Designing a minibinder against an AraC-type sugar-binding domain

An arginine, ringed by acidic side chains from the starting binder, marks one end of this site. It sits on a loop near the N-terminus of the target, an AraC-type arabinose-binding/dimerisation domain-containing protein from a Gemmatimonadota bacterium. The binder is a 79-residue miniprotein with two helices. All structures and outcomes here are computed, and none has been checked by experiment.

Target sequence: MPRYTYRRLSRLPLSEEGLRRYVELTMPDALPGVSVRHTVMRPGADIPVTTEDVGQLFLTVSGRGVMLLDGDRIEVSANEVVFVPARCPCGLQTLGGTDWVYLLVQSGE

Starting binder: SSEIRKLIKEAEEEMFRRLSQAYERYQKLYSEIEEEEEEGGGGEEAEDKETEALISFAQAAVVAFLEFLKLRKALRALA

Computed backbone of the complex, before any changes:
Amino acid sequence: MPRYTYRRLSRLPLSEEGLRRYVELTMPDALPGVSVRHTVMRPGADIPVTTEDVGQLFLTVSGRGVMLLDGDRIEVSANEVVFVPARCPCGLQTLGGTDWVYLLVQSGE
Amino acid sequence: SSEIRKLIKEAEEEMFRRLSQAYERYQKLYSEIEEEEEEGGGGEEAEDKETEALISFAQAAVVAFLEFLKLRKALRALA
Repeated sequence: MPRYTYRRLSRLPLSEEGLRRYVELTMPDALPGVSVRHTVMRPGADIPVTTEDVGQLFLTVSGRGVMLLDGDRIEVSANEVVFVPARCPCGLQTLGGTDWVYLLVQSGE
Repeated sequence: SSEIRKLIKEAEEEMFRRLSQAYERYQKLYSEIEEEEEEGGGGEEAEDKETEALISFAQAAVVAFLEFLKLRKALRALA
């Protein structure tokens, strides 16, 4: 298996969506339909509840967030992982005054 | 069907165990890099090491997640 390739995050193409920013992490052996994003949700960020056709894995690296999952409110912080199945309604809000940083892994399943 | 749901839950728990282990390794590496930065070794090298640690964690997470999804798909096909 090829080893991963790294680059400083500041040198990767940055995507900005208001108060949510992310970079796509390129994996040498990435399988089709899999993406990994290092995401920064700034204080005040609020992503409305929506659904995705793919499963999503949220791994909080630092900070705190709120996940609105199928009508439930779940607070997350560092070292917490949430699996959101495909089509599960999911909303995201940064909690508190610091950035909520997470890795998002998405698969076409 | 009840047996299949139990097996899927066990697979999910195994994925979480692997993710927790990968996170612990990442957290240790990150702490070591932060200590070096405080001792005057920061700058571009510290940022490079932090990025490498993050990508290594991401790679481990992708492997654990994909293995779980593959097993879940196979188990659902038996239901």

At the start, binder helix 1 lies against target L57, L59, V61 and V81. Helix 2 runs from that arginine, target R8, past target M27 and L31 to target F83. Each mutant is made from the baseline, meaning the best design so far, and compared with it.

(1) Problem: What does Y23F/T51S, with an edit in each helix, do to the starting design? Solution: Predicted affinity increases. Binder position 23 gives up its hydrogen bond to the backbone of target V61, but the phenylalanine packs against that valine and stays on target A78 and N79. Binder S51 keeps the threonine's contacts with target Y6 and R8 and adds a hydrogen bond to the backbone of target L9. Either edit could be responsible, and both enter the baseline.

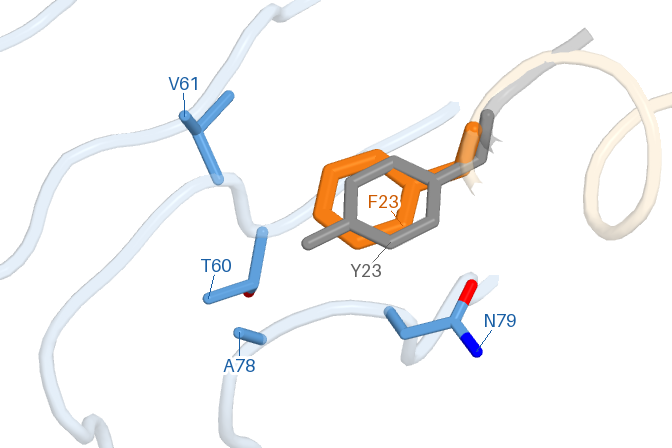
Binder edit Y23F beside target T60, V61, A78 and N79, with the old side chain gray, the new one orange and target residues blue. The close-ups each come from a single predicted structure, whose polar contacts are dashed; some don't hold up in repeat predictions, and the text doesn't count them.

(2) Problem: How does I55K/Q59E in helix 2 fare? Solution: It comes out far behind in the prediction. In the baseline, both binder residues rest on target Y4, whereas the mutant cannot be placed on the target with any confidence. Burying new charges may be costly, but there are no reliable contacts to support that reading. The baseline stays.

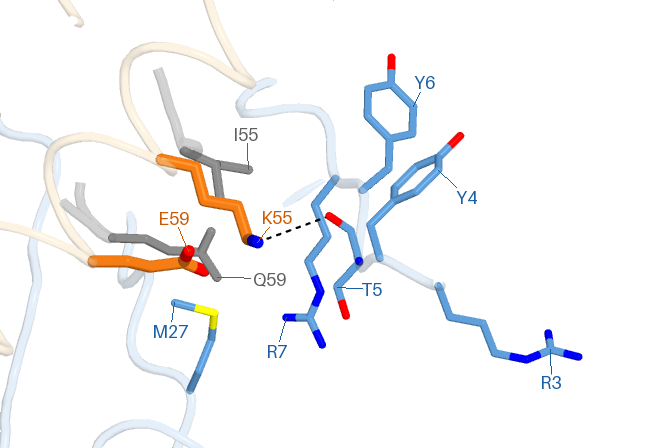
Binder edits I55K and Q59E near target Y4, Y6 and M27.

(3) Problem: What follows from shortening two helix 2 side chains with E44D/F57L? Solution: Computed binding goes up. Binder D44 loses the glutamate's salt bridge to target R8 in this model, while binder L57 touches target L59 and L103 just as the phenylalanine does. Elsewhere, binder I55 reaches target L25 and binder V62 reaches target V105. The smaller leucine may let the helix settle differently, though neither edit is tested alone. Both are carried forward.

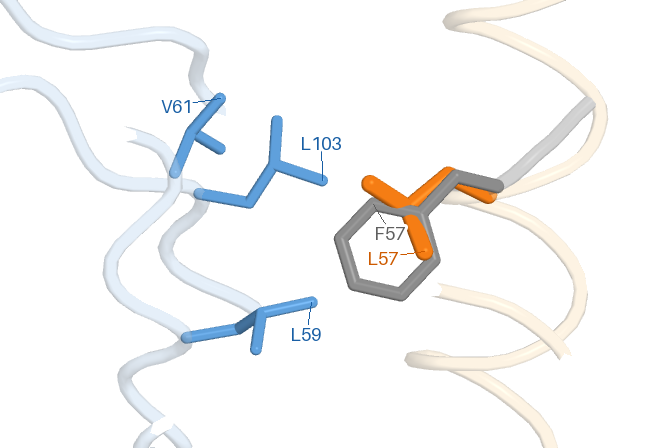
Binder edit F57L with target L59, V61 and L103.

(4) Problem: Does E47D in helix 2 make a difference? Solution: Predicted affinity is essentially unchanged. The binder's glutamate forms a salt bridge with target R7, while the aspartate pairs with target R8 and leans on target Y6. With neighboring arginines on offer, this loop seems to accept either length of acid. The edit is not kept.

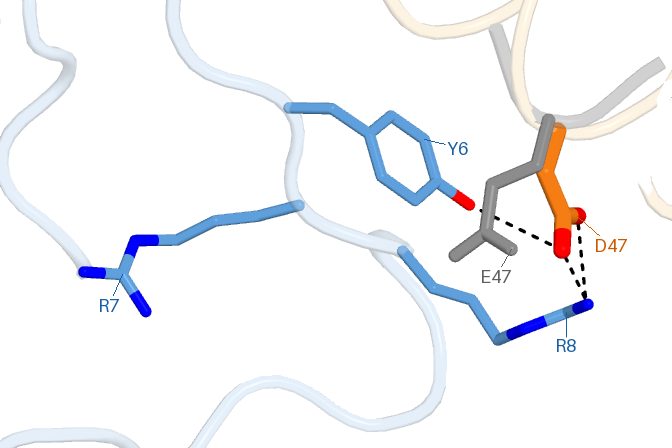
Binder edit E47D with target Y6, R7 and R8.

(5) Problem: What happens with F16W/S51L, which enlarges a residue in each helix? Solution: The pair is predicted to be severely damaging. Binder W16 still lies on target V81, and binder L51 presses on target Y6 where the serine only grazes target L9. The binder shifts position, and its L54 leaves target H38. Extra bulk at either site could be displacing it. Both edits are dropped.

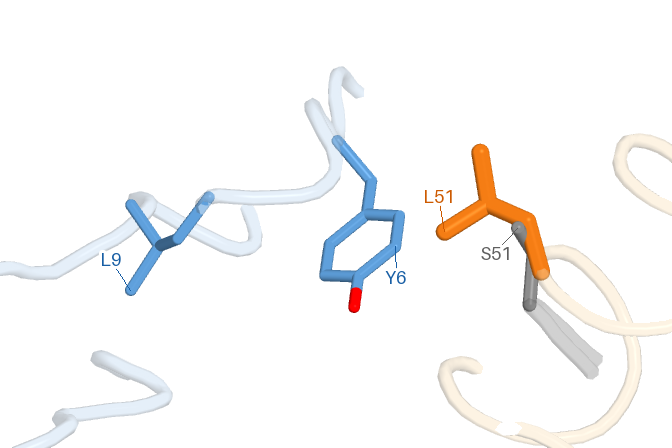
Binder edit S51L with target Y6 and L9.

(6) Problem: How does F16M in helix 1 compare with the baseline? Solution: Computed binding goes down. The methionine keeps the contact with target V81 and also reaches target F83, yet the binder shifts again, losing the contact of its L54 with target H38 and the hydrogen bond from its S20 to target N79. Both replacements at 16 accompany a shift, which suggests that phenylalanine's shape helps seat the helix. Binder F16 stays.

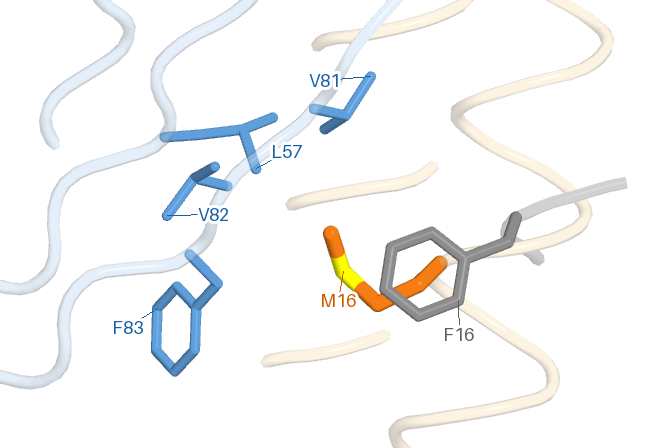
Binder edit F16M with target L57, V81, V82 and F83.

(7) Problem: What is the effect of L66F in helix 2? Solution: This mutant comes out ahead in the prediction. The binder's leucine hardly reaches target L31, whereas the phenylalanine sits against it, plausibly because a longer side chain spans the gap to this loop. Helix 1 also adjusts, bringing binder M15 and L19 onto target L57. The baseline takes on F66.

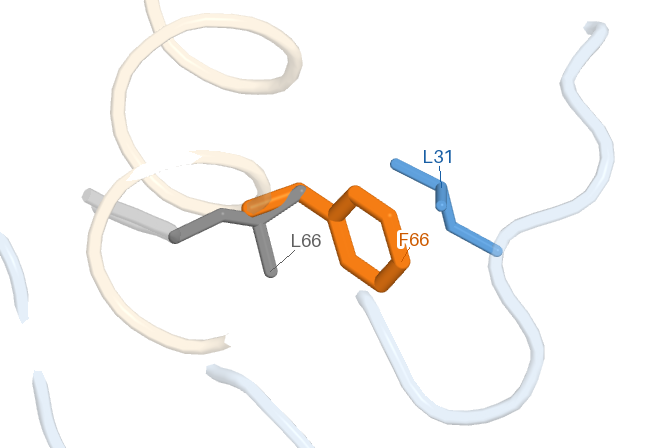
Binder edit L66F with target L31.

(8) Problem: And the opposite exchange next door, F65L? Solution: Predicted affinity decreases. Binder F65 spreads over target G55, Q56, L57, F83 and V105. Leucine holds on to the hydrophobic side chains but no longer covers target G55 and Q56. A broad, flat ring appears to suit this stretch of sheet, where the glycine leaves room, so F65 is retained.

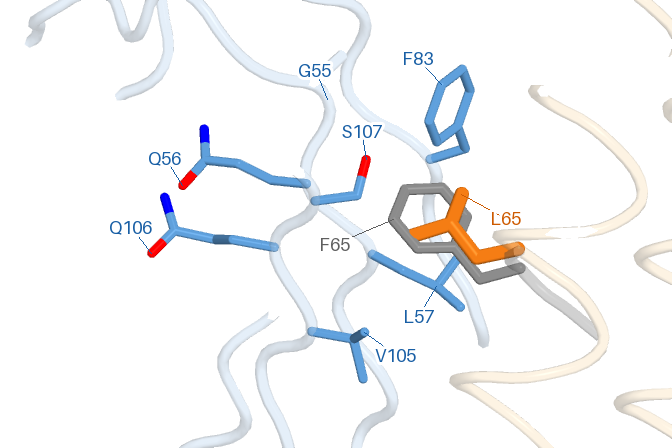
Binder edit F65L with target G55, Q56, L57, F83 and V105.

(9) Problem: Where does L69M, farther along helix 2, leave the design? Solution: The edit is predicted to be advantageous. The binder's leucine only brushes target S107, while methionine lies against target F83, S107 and E109. Its longer, unbranched chain probably reaches surface that leucine cannot. Binder Q59 also gains a hydrogen bond to the backbone of target D29. M69 joins the baseline.

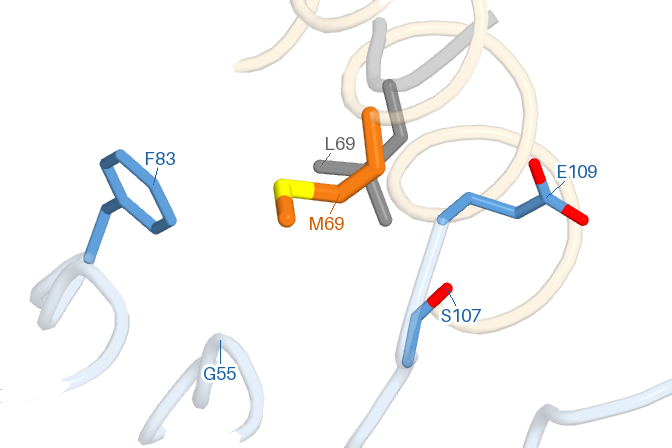
Binder edit L69M with target G55, F83, S107 and E109.

(10) Problem: What comes of adding aromatic rings to helix 2 with E52F/A58W? Solution: Computed binding goes down sharply. Binder F52, like the glutamate, scarcely meets target Y6. Binder A58 rests on target M27, but tryptophan pushes in among target L9, L12, L25, V36, H38 and L103. Binder Q27 in the other helix loses its hydrogen bond to target N79. The indole may be wedging the interface out of shape, although F52 could share the blame. Neither is adopted.

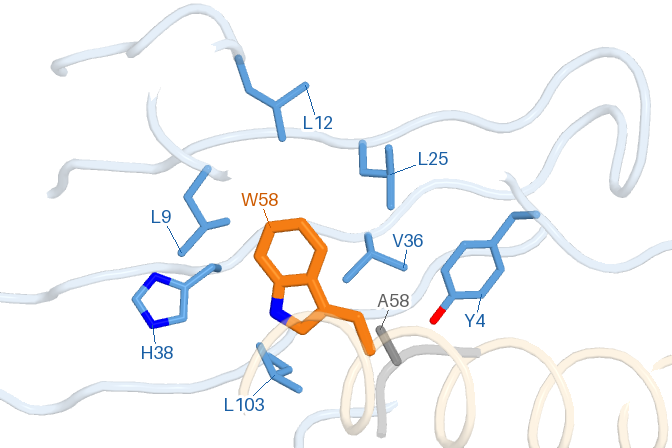
Binder edit A58W with target L9, L12, L25, V36, H38 and L103.

(11) Problem: How does I55F/V62A in helix 2 turn out? Solution: The pair is predicted to be tolerated, with no gain. Binder F55 keeps target L25 and M27, trading target Y6 and P28 for L12. Binder V62 nestles among target M27, L31, V34 and V36, a patch that alanine only skims. Binder A58 now meets target L103, which may offset the loss. The baseline is unchanged.

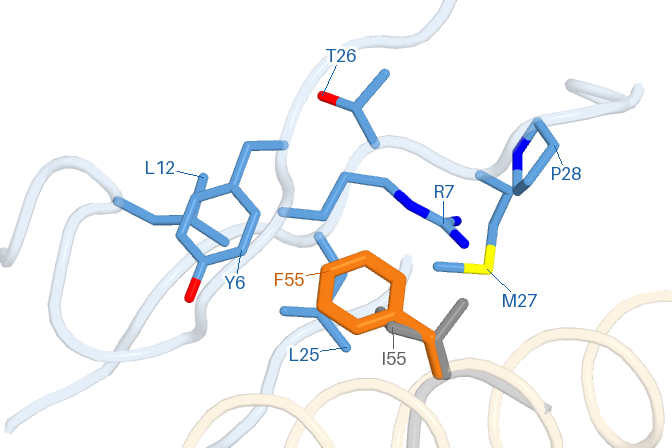
Binder edit I55F with target Y6, L12, L25, M27 and P28.

(12) Problem: What about Q27N/F66K, with an edit in each helix? Solution: It draws level in the prediction. Binder N27 preserves the glutamine's hydrogen bond to target N79. Binder K66 lies along target L31 and V34, as the ring does, and hydrogen-bonds to the backbone of target P32. Lysine's long hydrocarbon stem can apparently stand in for phenylalanine here. Neither edit is carried forward.

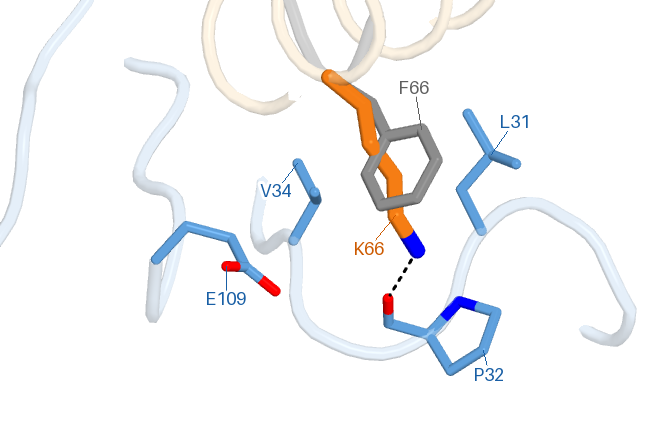
Binder edit F66K with target L31, P32, V34 and E109.

(13) Problem: What does Q59F do in the middle of helix 2? Solution: Predicted affinity decreases steeply. Binder Q59 touches target M27 and D29 and hydrogen-bonds to the D29 backbone. Phenylalanine keeps only M27, and binder I55 slips off target P28. The amide likely fastens this loop in a way that a nonpolar ring cannot. Q59 remains.

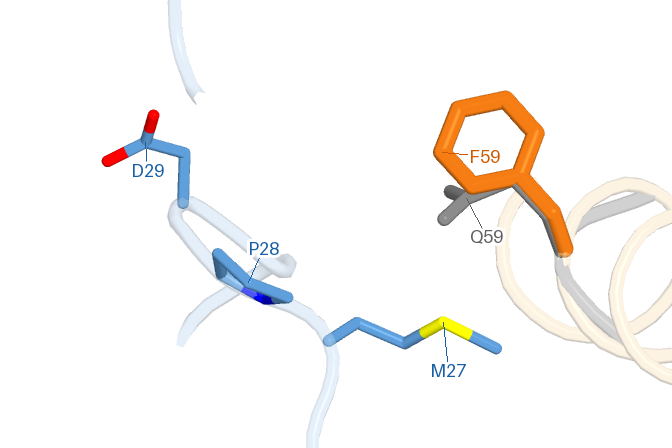
Binder edit Q59F with target M27, P28 and D29.

(14) Problem: How does the design respond to F68Y/K73Q, late in helix 2? Solution: It falls well behind in the prediction. Binder Y68 stays on target F83, as the phenylalanine does. Binder Q73 lacks the lysine's contact with target E109, and binder M69 loses that glutamate too. Removing a positive charge beside an acid is a plausible cause, but the added hydroxyl may also matter. Both edits are discarded.

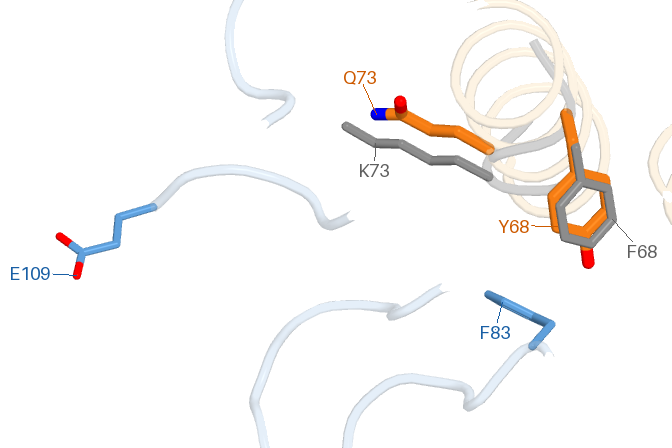
Binder edits F68Y and K73Q with target F83 and E109.

(15) Problem: What is the result of I55F/Q59V in helix 2? Solution: Computed binding goes down. Binder F55 leaves target L25 and P28 and picks up target Y4. Binder V59 also turns to Y4, giving up target M27 and the hydrogen bond to target D29. Since I55F is tolerated alongside V62A, and Q59F is damaging alone, the missing glutamine is the likelier cause. The baseline stands.

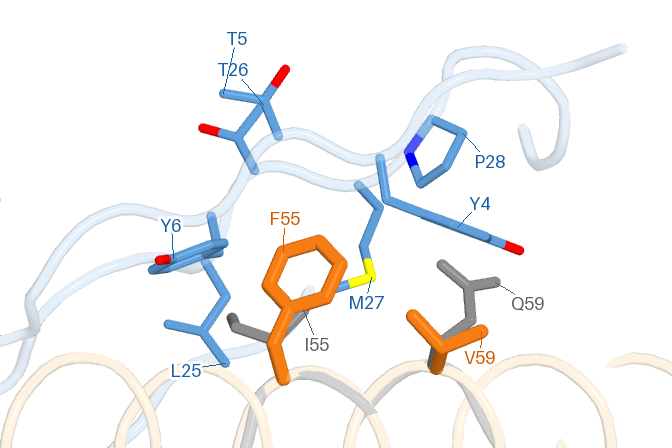
Binder edits I55F and Q59V with target Y4, Y6, L25, M27 and P28.

(16) Problem: What happens when V62A/F66K are combined in helix 2? Solution: Computed binding holds steady. Binder A62 has only a light touch on the valine's hydrophobic patch. Binder K66 keeps target V34 and bonds to the backbone of target P32, but leaves target L31. Binder V63 moves onto that leucine, perhaps compensating. The pair is not kept.

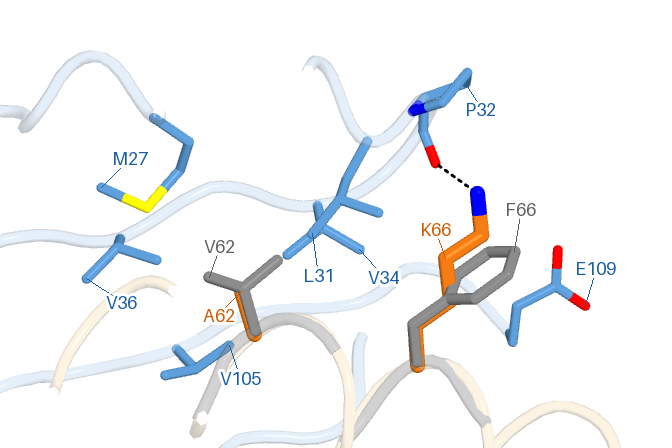
Binder edits V62A and F66K with target L31, P32, V34 and V36.

(17) Problem: How does F23Y/R72Y, placing a tyrosine in each helix, compare? Solution: The prediction is about even. Binder Y23 regains its hydrogen bond to the backbone of target V61, but loses the phenylalanine's contacts with target L59, T60 and V81. Binder Y72 lies on target F83 as the arginine does. Either ring seems workable at 23, unless the two edits cancel. The baseline keeps F23 and R72.

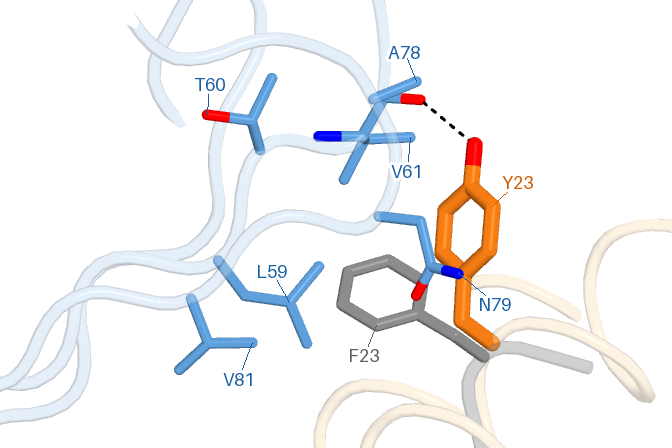
Binder edit F23Y with target L59, T60, V61, N79 and V81.

(18) Problem: What does V62A in helix 2 do by itself? Solution: It is predicted to be tolerated, without improving anything. Alanine loosens the valine's hold on target M27, L31, V34 and V36, while binder A58 gains target L103 and binder V63 gains target L31. Neighbors seem to take up the slack, as in the other mutants carrying this edit. V62 stays.

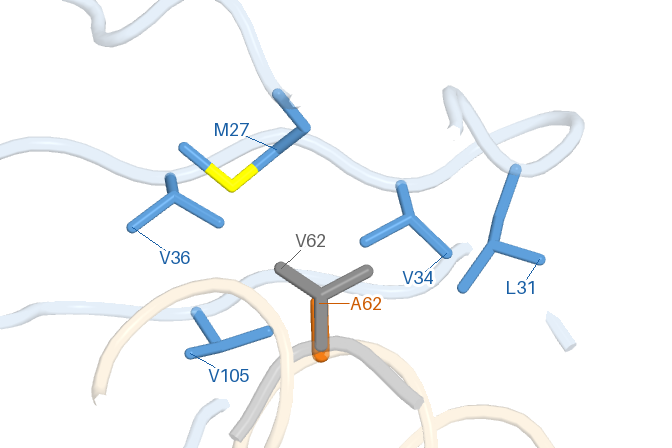
Binder edit V62A with target M27, L31, V34, V36 and V105.

(19) Problem: Does the charge reversal E38R in helix 1 matter? Solution: Predicted affinity barely moves. Neither side chain makes lasting contact with the target, so the charge presumably has little to act on. The edit is left out.

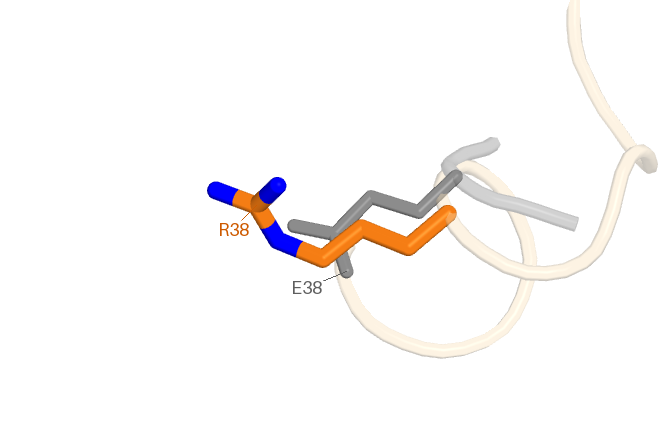
Binder edit E38R, with no target residue close enough to be drawn.

The best design overall is mutant 9, which carries Y23F/E44D/T51S/F57L/L66F/L69M and comes out far ahead of the start in the prediction, with a confidently modelled interface.

Final binder: SSEIRKLIKEAEEEMFRRLSQAFERYQKLYSEIEEEEEEGGGGDEAEDKESEALISLAQAAVVAFFEFMKLRKALRALA

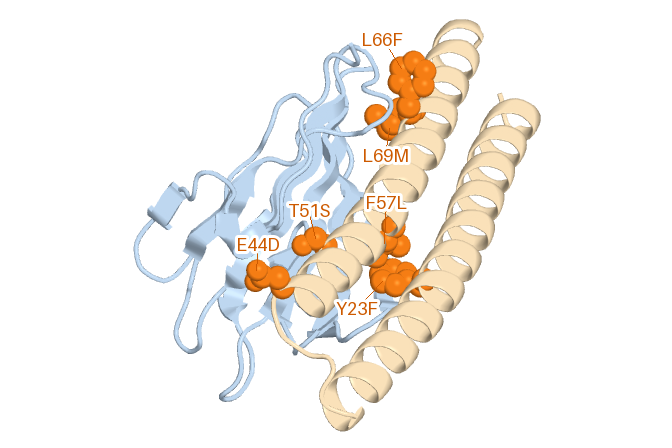
The final complex, with the target pale blue, the binder pale orange and the side chains that differ from the start as orange spheres.

What does this target want from a binder? The predictions favor hydrophobic cover for its strands, especially phenylalanine at binder 16 on target V81 and at binder 65 across target G55, L57 and F83. Binder L19, an aromatic ring at 23, L54 and L57 extend that cover. Longer side chains do better where leucine falls short: methionine at binder 69, and phenylalanine at binder 66, where lysine also serves.

Around this core, the predictions favor glutamine at binder 59 for the backbone of target D29 and, less certainly, a small serine at 51 and lysine at 73 beside target E109. Acids at binder 44, 47 and 48 flank target R8 in the final model, where D44 does form a salt bridge. Binder 38 and 62 allow some freedom.

The edits to avoid, on these predictions, are a nonpolar replacement at binder 59, leucine at 65 and methionine at 16. Added bulk at 16, 51, 52 or 58, the charged pair at 55 and 59, and F68Y/K73Q are also suspect, though each is seen only in combination.